# A nanobody against a GIY-YIG domain protein

A greasy leucine sits among acidic side chains on a helix of the target, a GIY-YIG domain-containing protein from Planctomycetota. The binder, a nanobody, meets this mixed surface with its three loops, CDR1, CDR2 and CDR3. All structures and effects on binding described here are computed, not measured.

Target sequence: MLQLRDTCVYIVKNNEDIVYIGITEDIDGARKTHVETDQQFTDVVAVTDDLTADQADQICADLMEDYVSSNGGDTPLYNN

Starting nanobody: EVQLVESGGGLVQAGGSLRLSCVASGIDISYFKMAWYRQPPGNERDWVATIGLLIIRYADSVKGRFTVSRDNAKNTLYLQMNSLEPEDTATYYCWDRVDNIWGQGTLVTVSS

Backbone model:
Amino acid sequence: MLQLRDTCVYIVKNNEDIVYIGITEDIDGARKTHVETDQQFTDVVAVTDDLTADQADQICADLMEDYVSSNGGDTPLYNN
Amino acid sequence: EVQLVESGGGLVQAGGSLRLSCVASGIDISYFKMAWYRQPPGNERDWVATIGLLIIRYADSVKGRFTVSRDNAKNTLYLQMNSLEPEDTATYYCWDRVDNIWGQGTLVTVSS
């Protein structure tokens, strides 16, 4: 039985800055949510193909860890 | 079952170059954090480089000389080593962080 692959890792960018890291089953819906919460951004980008939710969670956690390490211990602006 | 197989090691003169490969099976290495480590003779394993989804990091000792990359179609991780120094002599290992699996290693010997 194939595991369902419906989840991608995505980022929200304000120009060159990453301002959100997350997962979604619907990139267009995620974009709408970021617009509706009055966030300042230029791009919403899927950075993986569709994966299982568990895979997407792990990759997202790894990406967050990398971001935090590179940014003085801080999460992206809108992940607070 | 996950397996990682390194290759490309050998004897090279100082100033030379080598390209190491790590072929993965049993896991799709696309997007996952992978790393290279090395173990100089008689010493502990030292971190060399990590490749994540968007961020690549290098140990200070190899920065500017080594480049990590991956080819998702071949499920293979690479380490391009340039301007090699005798201090780079070591067995080089690739590492799968998710499963905590190491390859068997490939020996690099840099002669002066």
């Amino acid at each position: 039985m194939l595991q369902l692959r419906d989840t991608c890792v995505y980022i929200v960018k304000n120009n060159e800055d990453i301002v959100y890291i997350g997962i979604t089953e619907d990139i267009d819906g995620a974009r709408k949510t970021h617009v509706e919460t009055d966030q300042q951004f230029t791009d919403v980008v899927a950075v993986t193909d569709d994966l299982t939710a568990d895979q997407a969670d792990q990759i997202c956690a790894d990406l967050m860890e990398d971001y935090v390490s590179s940014n003085g211990g801080d999460t992206p602006l809108y992940n607070n | 079952e996950v397996q990682l197989v390194e290759s490309g090691g050998g004897l090279v003169q100082a100033g030379g170059s080598l390209r190491l490969s790590c072929v993965a099976s049993g896991i799709d290495i696309s997007y996952f954090k992978m790393a290279w480590y090395r173990q100089p003779p008689g010493n502990e394993r030292d971190w060399v480089a990590t490749i994540g989804l968007l961020i690549i990091r290098y140990a200070d000792s190899v920065k500017g000389r080594f480049t990590v990359s991956r080819d998702n179609a071949k499920n293979t991780l690479y380490l391009q080593m340039n301007s090699l120094e005798p201090e780079d002599t070591a067995t080089y290992y690739c590492w799968d962080r998710v499963d905590n699996i190491w390859g068997q290693g490939t020996l690099v010997t840099v002669s002066s």

Residues are numbered sequentially along each chain, not by an antibody scheme. Each step makes one swap in the nanobody and compares the variant with the parent, the best design so far.

## CDR1 and CDR2 along the helix

The first step swaps Tyr31 to Pro in CDR1. The tyrosine packs against the target's Thr48, Leu51 and Ile59 and hydrogen-bonds to Asp49. With proline, predicted binding appears enhanced, and this variant becomes the parent. Pro31 rests on the target's Val47, and the nanobody shifts, bringing its Phe32 onto the target's Asp62 and Leu63. A compact, rigid residue may let the loop settle more favorably.

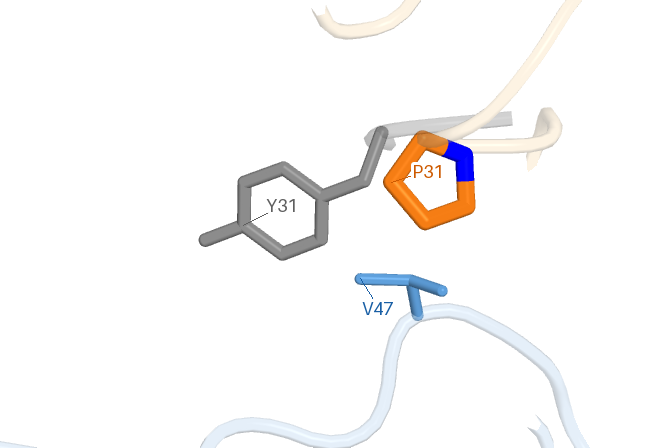
Tyr31 to Pro by target Val47, with the old binder laid onto the new pose; close-ups show old side chains gray, new ones orange and target residues blue. The close-ups each come from a single predicted structure, whose polar contacts are dashed; some don't hold up in repeat predictions, and the text doesn't count them.

Next comes Lys33 to Arg, where the lysine forms salt bridges with the target's Asp62 and Asp66. The variant is predicted to lose much of its affinity. Arginine keeps only the bridge to Asp66. The charge is the same, so its broader tip probably fits less well between the acids.

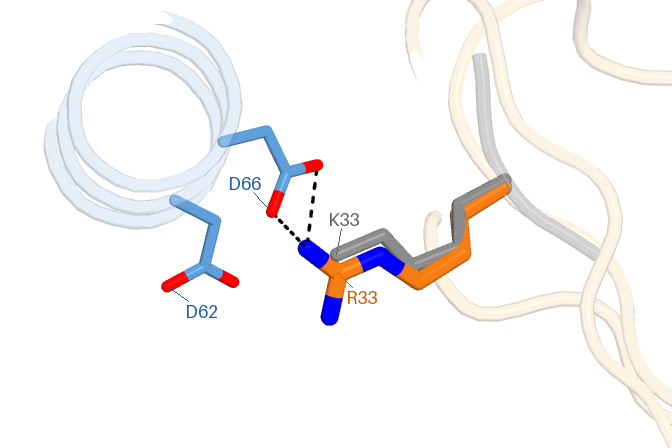
Lys33 to Arg, with target Asp62 and Asp66.

In CDR2, Leu53 lies against the target's Leu63. The predicted effect of swapping Leu53 to Trp is much weaker binding. The indole reaches the target's strand residues Ile11, Ile18 and Ile21, and the CDR2 backbone bonds to Asp66. However, the pose shifts, taking the binder's Phe32 off Asp62 and Leu63 and its Lys33 off Asp66. In this parent, accommodating the ring seems to cost more than it returns.

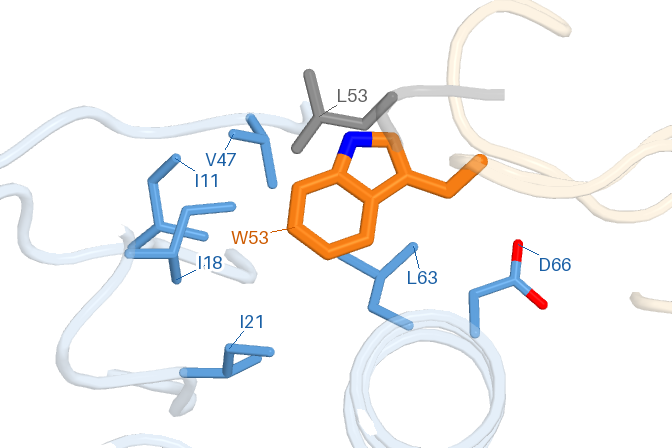
Leu53 to Trp, with target Ile11, Ile18, Ile21, Val47, Leu63 and Asp66.

Phe32 packs on the target's Ile59, Asp62 and Leu63. With Phe32 swapped to Arg, binding is expected to increase, and the swap is kept. Arginine only grazes the target's Leu51, Gln55 and Ile59, while a shift brings the binder's Pro31 onto Thr48 and Ile59. The gain may come from this repositioning, or from adding positive charge near an acidic surface.

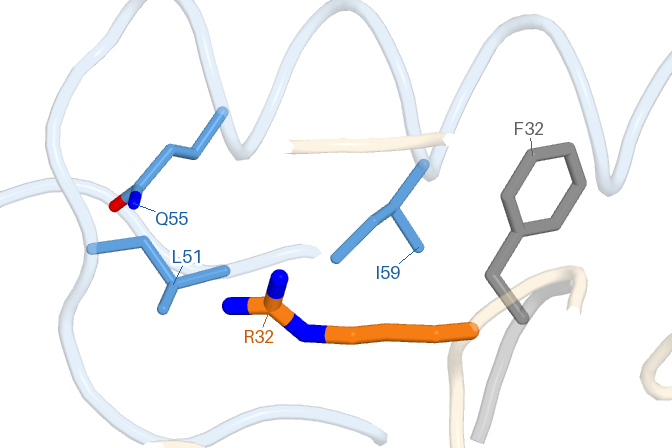
Phe32 to Arg, with target Leu51, Gln55 and Ile59 and the old binder laid onto the new pose.

## The two ends of the helix and the surface between

Arg57 in CDR2 hydrogen-bonds to the target's Ser69. When Arg57 is swapped to Ser, modelled binding appears greatly diminished. Serine makes no lasting contact, and the binder's Pro31 leaves the target's Ile59. Arginine's reach or its charge may help hold the nanobody in place.

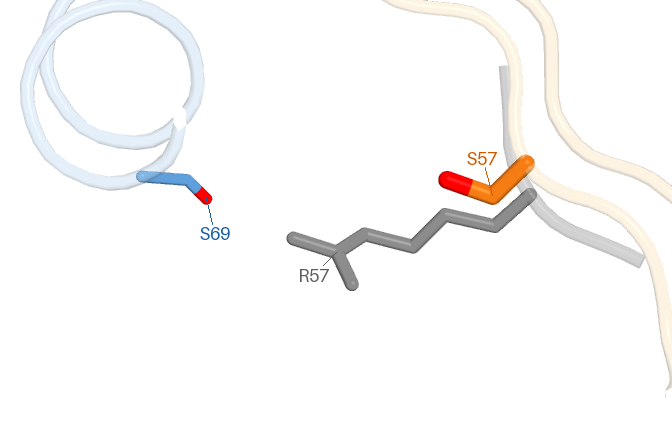
Arg57 to Ser, with target Ser69.

Leu54 nestles against the target's Leu63, Asp66 and Tyr67. The Leu54 to Val variant is predicted to suffer a large loss of affinity, and no reliable binding position emerges. Valine is also hydrophobic, but it is shorter and branches next to the backbone, so shape probably matters here.

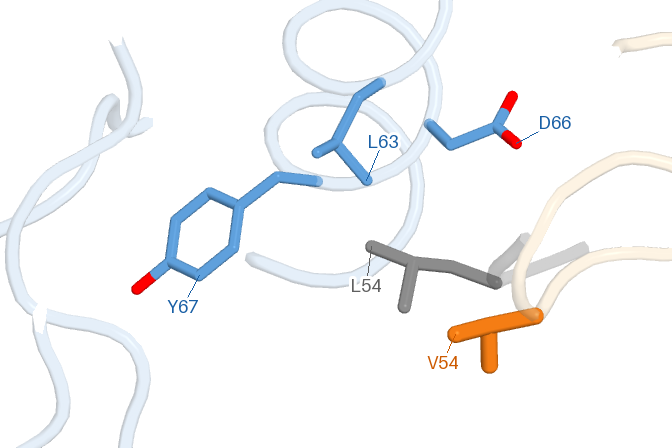
Leu54 to Val, laid onto the parent's pose, with target Leu63, Asp66 and Tyr67.

At the other end of the helix, the target's Gln55 hydrogen-bonds to Asp99 of CDR3. Swapping Asp99 to Thr is predicted to make binding far weaker. Threonine finds no steady partner, and the binder's Pro31 and Lys33 lose their packing on the target's Ile59 and Asp62, respectively. A hydroxyl seems a poor substitute for the carboxylate.

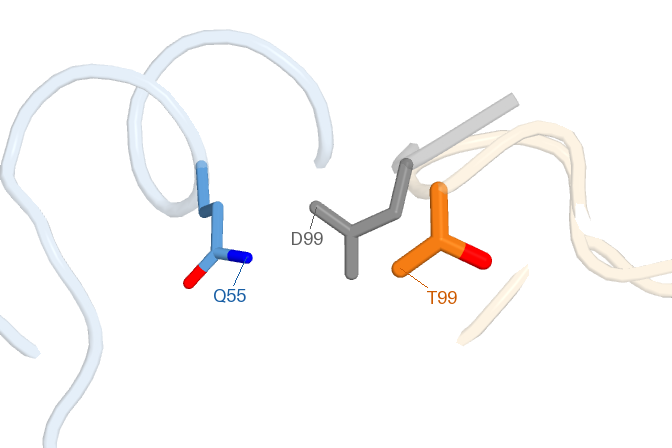
Asp99 to Thr, with target Gln55.

Pro31 now packs on the target's Thr48 and Ile59. On swapping Pro31 back to Tyr, binding is expected to fall sharply. Tyrosine recovers its original contacts, including the hydrogen bonds to Asp49, but the pose shifts and the binder's Leu54 leaves the target's Asp66 and Tyr67. A residue that looks well connected can apparently hold the rest of the binder in a poorer position.

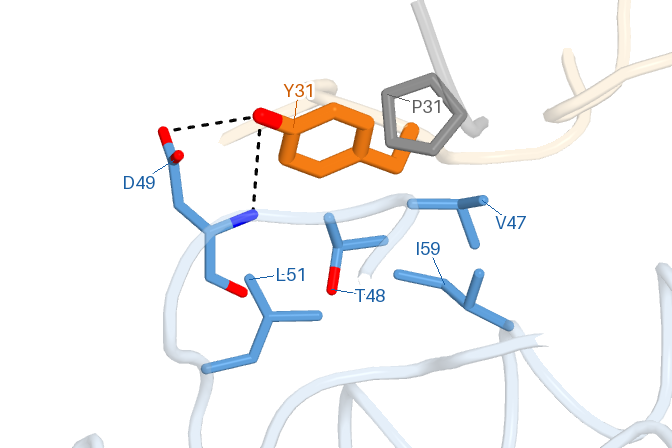
Pro31 to Tyr, with target Val47, Thr48, Asp49, Leu51 and Ile59.

The next step swaps Leu53, still against the target's Leu63, to Phe. Predicted binding appears diminished, though less severely than in the preceding step. Phenylalanine keeps that contact and the backbone gains bonds to the target's Asp66, but the binder's Leu54 loses Leu63. The ring may displace its neighbor without reaching the strand isoleucines in return.

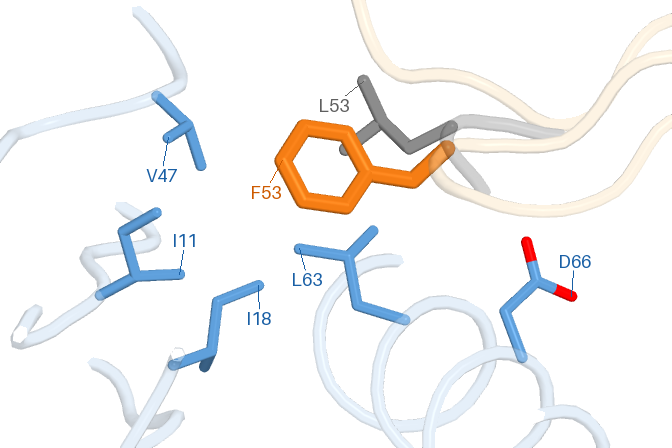
Leu53 to Phe, with target Ile11, Ile18, Val47, Leu63 and Asp66.

## CDR3 and the shared helix face

Arg97 in CDR3 packs against the target's Asp62 and forms a salt bridge with it. The Arg97 to Ser variant is predicted to gain affinity and becomes the parent. Serine hardly reaches Asp62, and the binder's Lys33 gives up its bridge to the target's Asp66. The backbones of binder residues 53, 54 and 55 now hydrogen-bond to Asp66. Removing a bulky side chain may let CDR2 seat better, outweighing the lost salt bridges.

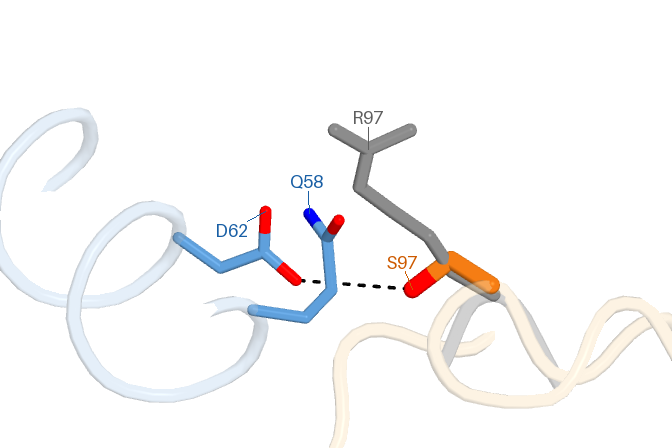
Arg97 to Ser, with target Gln58 and Asp62.

From this light contact with the target's Asp62, Ser97 is swapped to Tyr. The computed result is much weaker binding. The variant has no dependable pose, which suggests there is little room for a rigid ring.

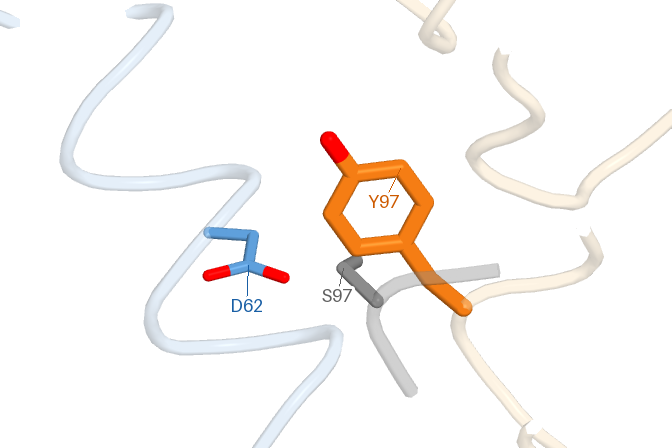
Ser97 to Tyr, with target Asp62.

Asp99 still bonds to the target's Gln55. With Asp99 swapped to Asn, binding is expected to drop steeply. No convincing complex forms. Asparagine has nearly the same shape and can also hydrogen-bond, which points to a role for the negative charge.

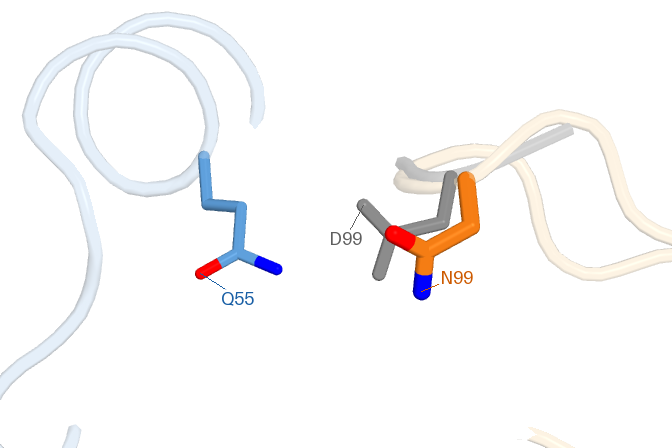
Asp99 to Asn, laid onto the parent's pose, with target Gln55.

Leu54 packs on the target's Leu63, Asp66 and Tyr67, and its backbone bonds to Asp66. In the presence of the Leu54 to Arg swap, computed binding appears severely diminished. The pose becomes uncertain. Despite the nearby acid, a long, charged side chain probably suits this largely hydrophobic niche poorly.

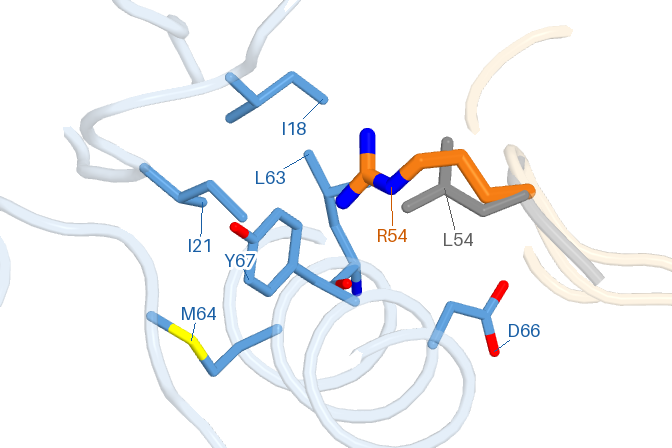
Leu54 to Arg, laid onto the parent's pose, with target Ile18, Ile21, Leu63, Met64, Asp66 and Tyr67.

Another step swaps Ser97, which just brushes the target's Asp62, to Glu. This variant is predicted to lose a great deal of affinity, and it settles into no clear position. Glutamate adds bulk and would bring negative charge close to Asp62, either of which could be responsible.

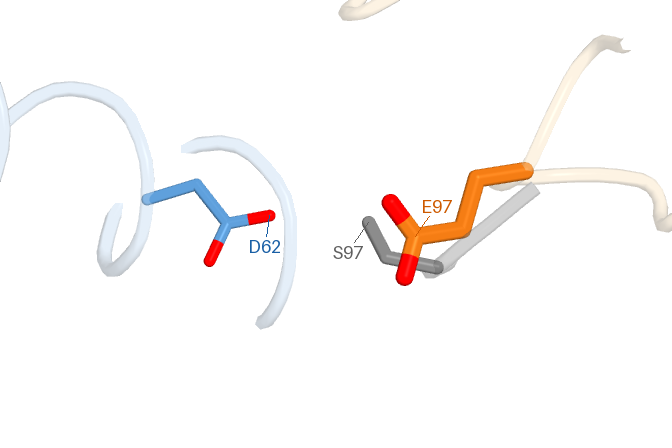
Ser97 to Glu, with target Asp62.

Val98 packs against the target's Gln55, Gln58 and Ile59. The predicted effect of swapping Val98 to Ile is a large weakening of binding. Isoleucine packs on the target's Thr48, Leu51 and Ile59 in a shifted pose, and binder residues 53 and 54 lose their backbone bonds to Asp66. One extra carbon seems enough to unseat the far side of the interface.

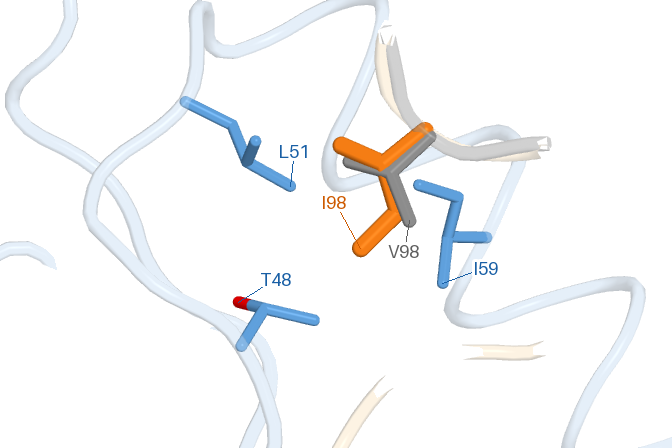
Val98 to Ile, with target Thr48, Leu51 and Ile59 and the old binder laid onto the new pose.

Lys33 now packs on the target's Asp62 and forms salt bridges with it and Glu65. Once Lys33 is swapped to Pro, binding is expected to decrease greatly. No trustworthy pose remains. Proline cannot pair with the acids and may also distort the backbone.

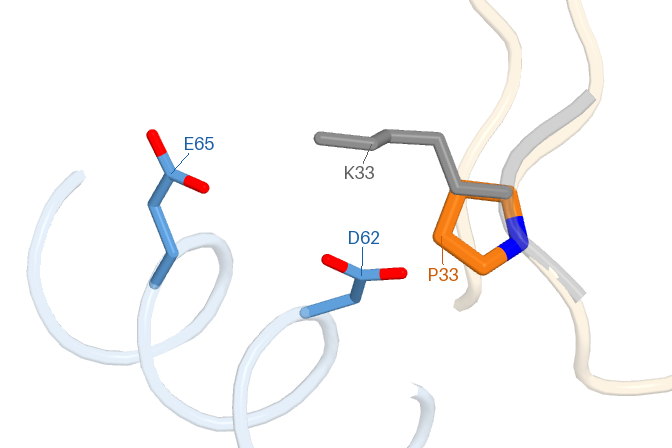
Lys33 to Pro, laid onto the parent's pose, with target Asp62 and Glu65.

Asp99, the partner of the target's Gln55, is next swapped to Gln. Modelled binding appears much reduced, again without a well-defined pose. Threonine, asparagine and glutamine differ in shape but are all neutral, strengthening the inference that the carboxylate matters.

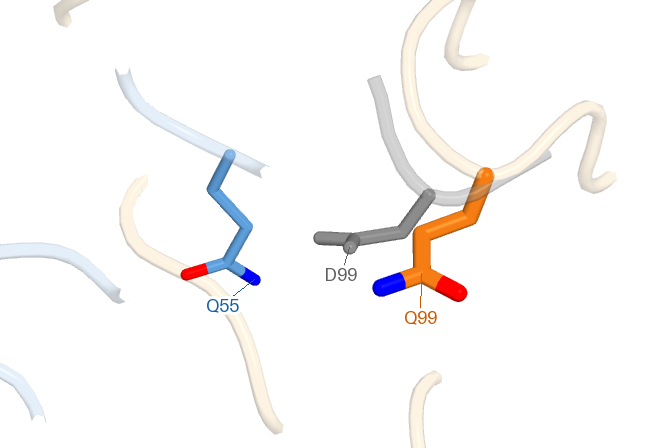
Asp99 to Gln, with target Gln55.

## CDR2 and its surroundings

Leu53 packs on the target's Leu63, and its backbone now bonds to Asp66. In this parent, the Leu53 to Trp variant is predicted to gain affinity, and it is carried forward. Tryptophan keeps both contacts and adds the target's Ile11, Ile18 and Ile21, while the binder's Pro31 gains Val47 and Leu63 and its Leu54 loses Leu63.

The same swap fared badly earlier, although it reached the same isoleucines. The parent has since acquired Arg32 and Ser97, and the ring now fits without a shift in pose. Either swap, or both, may have prepared the way.

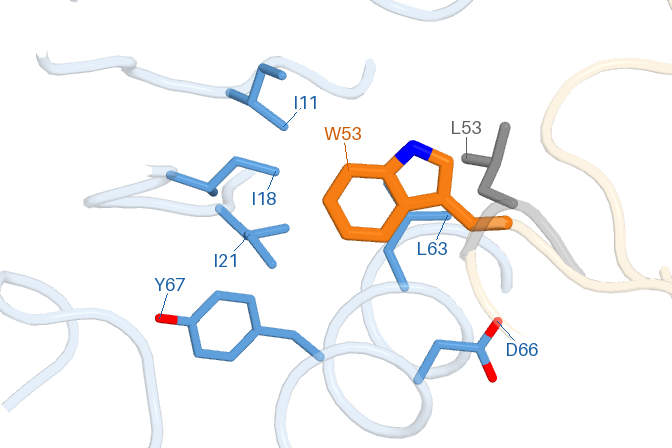
Leu53 to Trp, with target Ile11, Ile18, Ile21, Leu63, Asp66 and Tyr67.

Arg57 by now makes only glancing contact with the target's Ser69. Swapping Arg57 to Tyr is expected to make binding far weaker, and no reliable pose is found. So light a contact does not explain the loss. Since serine also fared badly, the positive charge may be what counts.

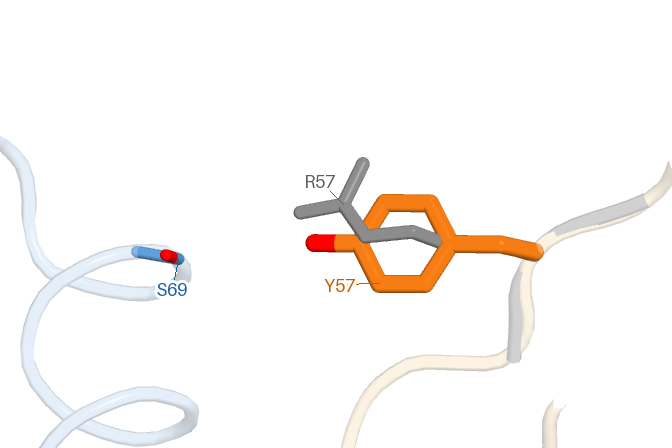
Arg57 to Tyr, laid onto the parent's pose, with target Ser69.

## What the target asks of a binder

The best design combines Pro31, Arg32, Trp53 and Ser97. It has a confidently modelled interface and is predicted to bind far better than the starting nanobody.

Final nanobody: EVQLVESGGGLVQAGGSLRLSCVASGIDISPRKMAWYRQPPGNERDWVATIGWLIIRYADSVKGRFTVSRDNAKNTLYLQMNSLEPEDTATYYCWDSVDNIWGQGTLVTVSS

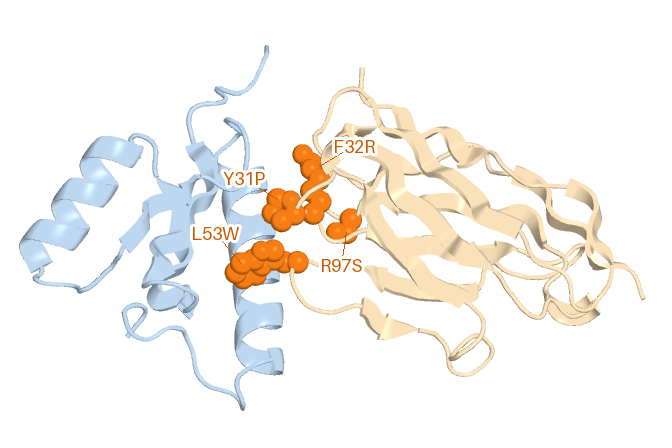
The whole final complex, with the target pale blue, the binder pale orange and side chains that differ from the start as orange spheres.

The predictions favor hydrophobic cover around the target's Leu63. Binder Trp53 spans from there to Ile11, Ile18 and Ile21, though it helps only in the design carrying Arg32 and Ser97. Leu54 lies against the target's Tyr67, while compact Pro31 covers Val47 and Thr48, and Val98 and Arg32 meet Ile59.

Around this patch, the predictions favor specific polar partners. The target's Asp66 takes hydrogen bonds from the backbone of binder residues 53 to 55, Asp62 and Glu65 pair with Lys33, and Gln55 bonds to Asp99. Binder position 57 does best with arginine, and position 97 with a small serine, whose backbone bonds to the target's Gln58.

The predictions argue against tyrosine at binder position 31, extra bulk at 97 or 98, a neutral residue at 57 or 99, and negative charge facing the target's Asp62. Even the conservative swaps tried at 33 and 54 are costly. On this surface, a side chain seems to earn its place by letting all three loops seat together, even when that means fewer contacts of its own.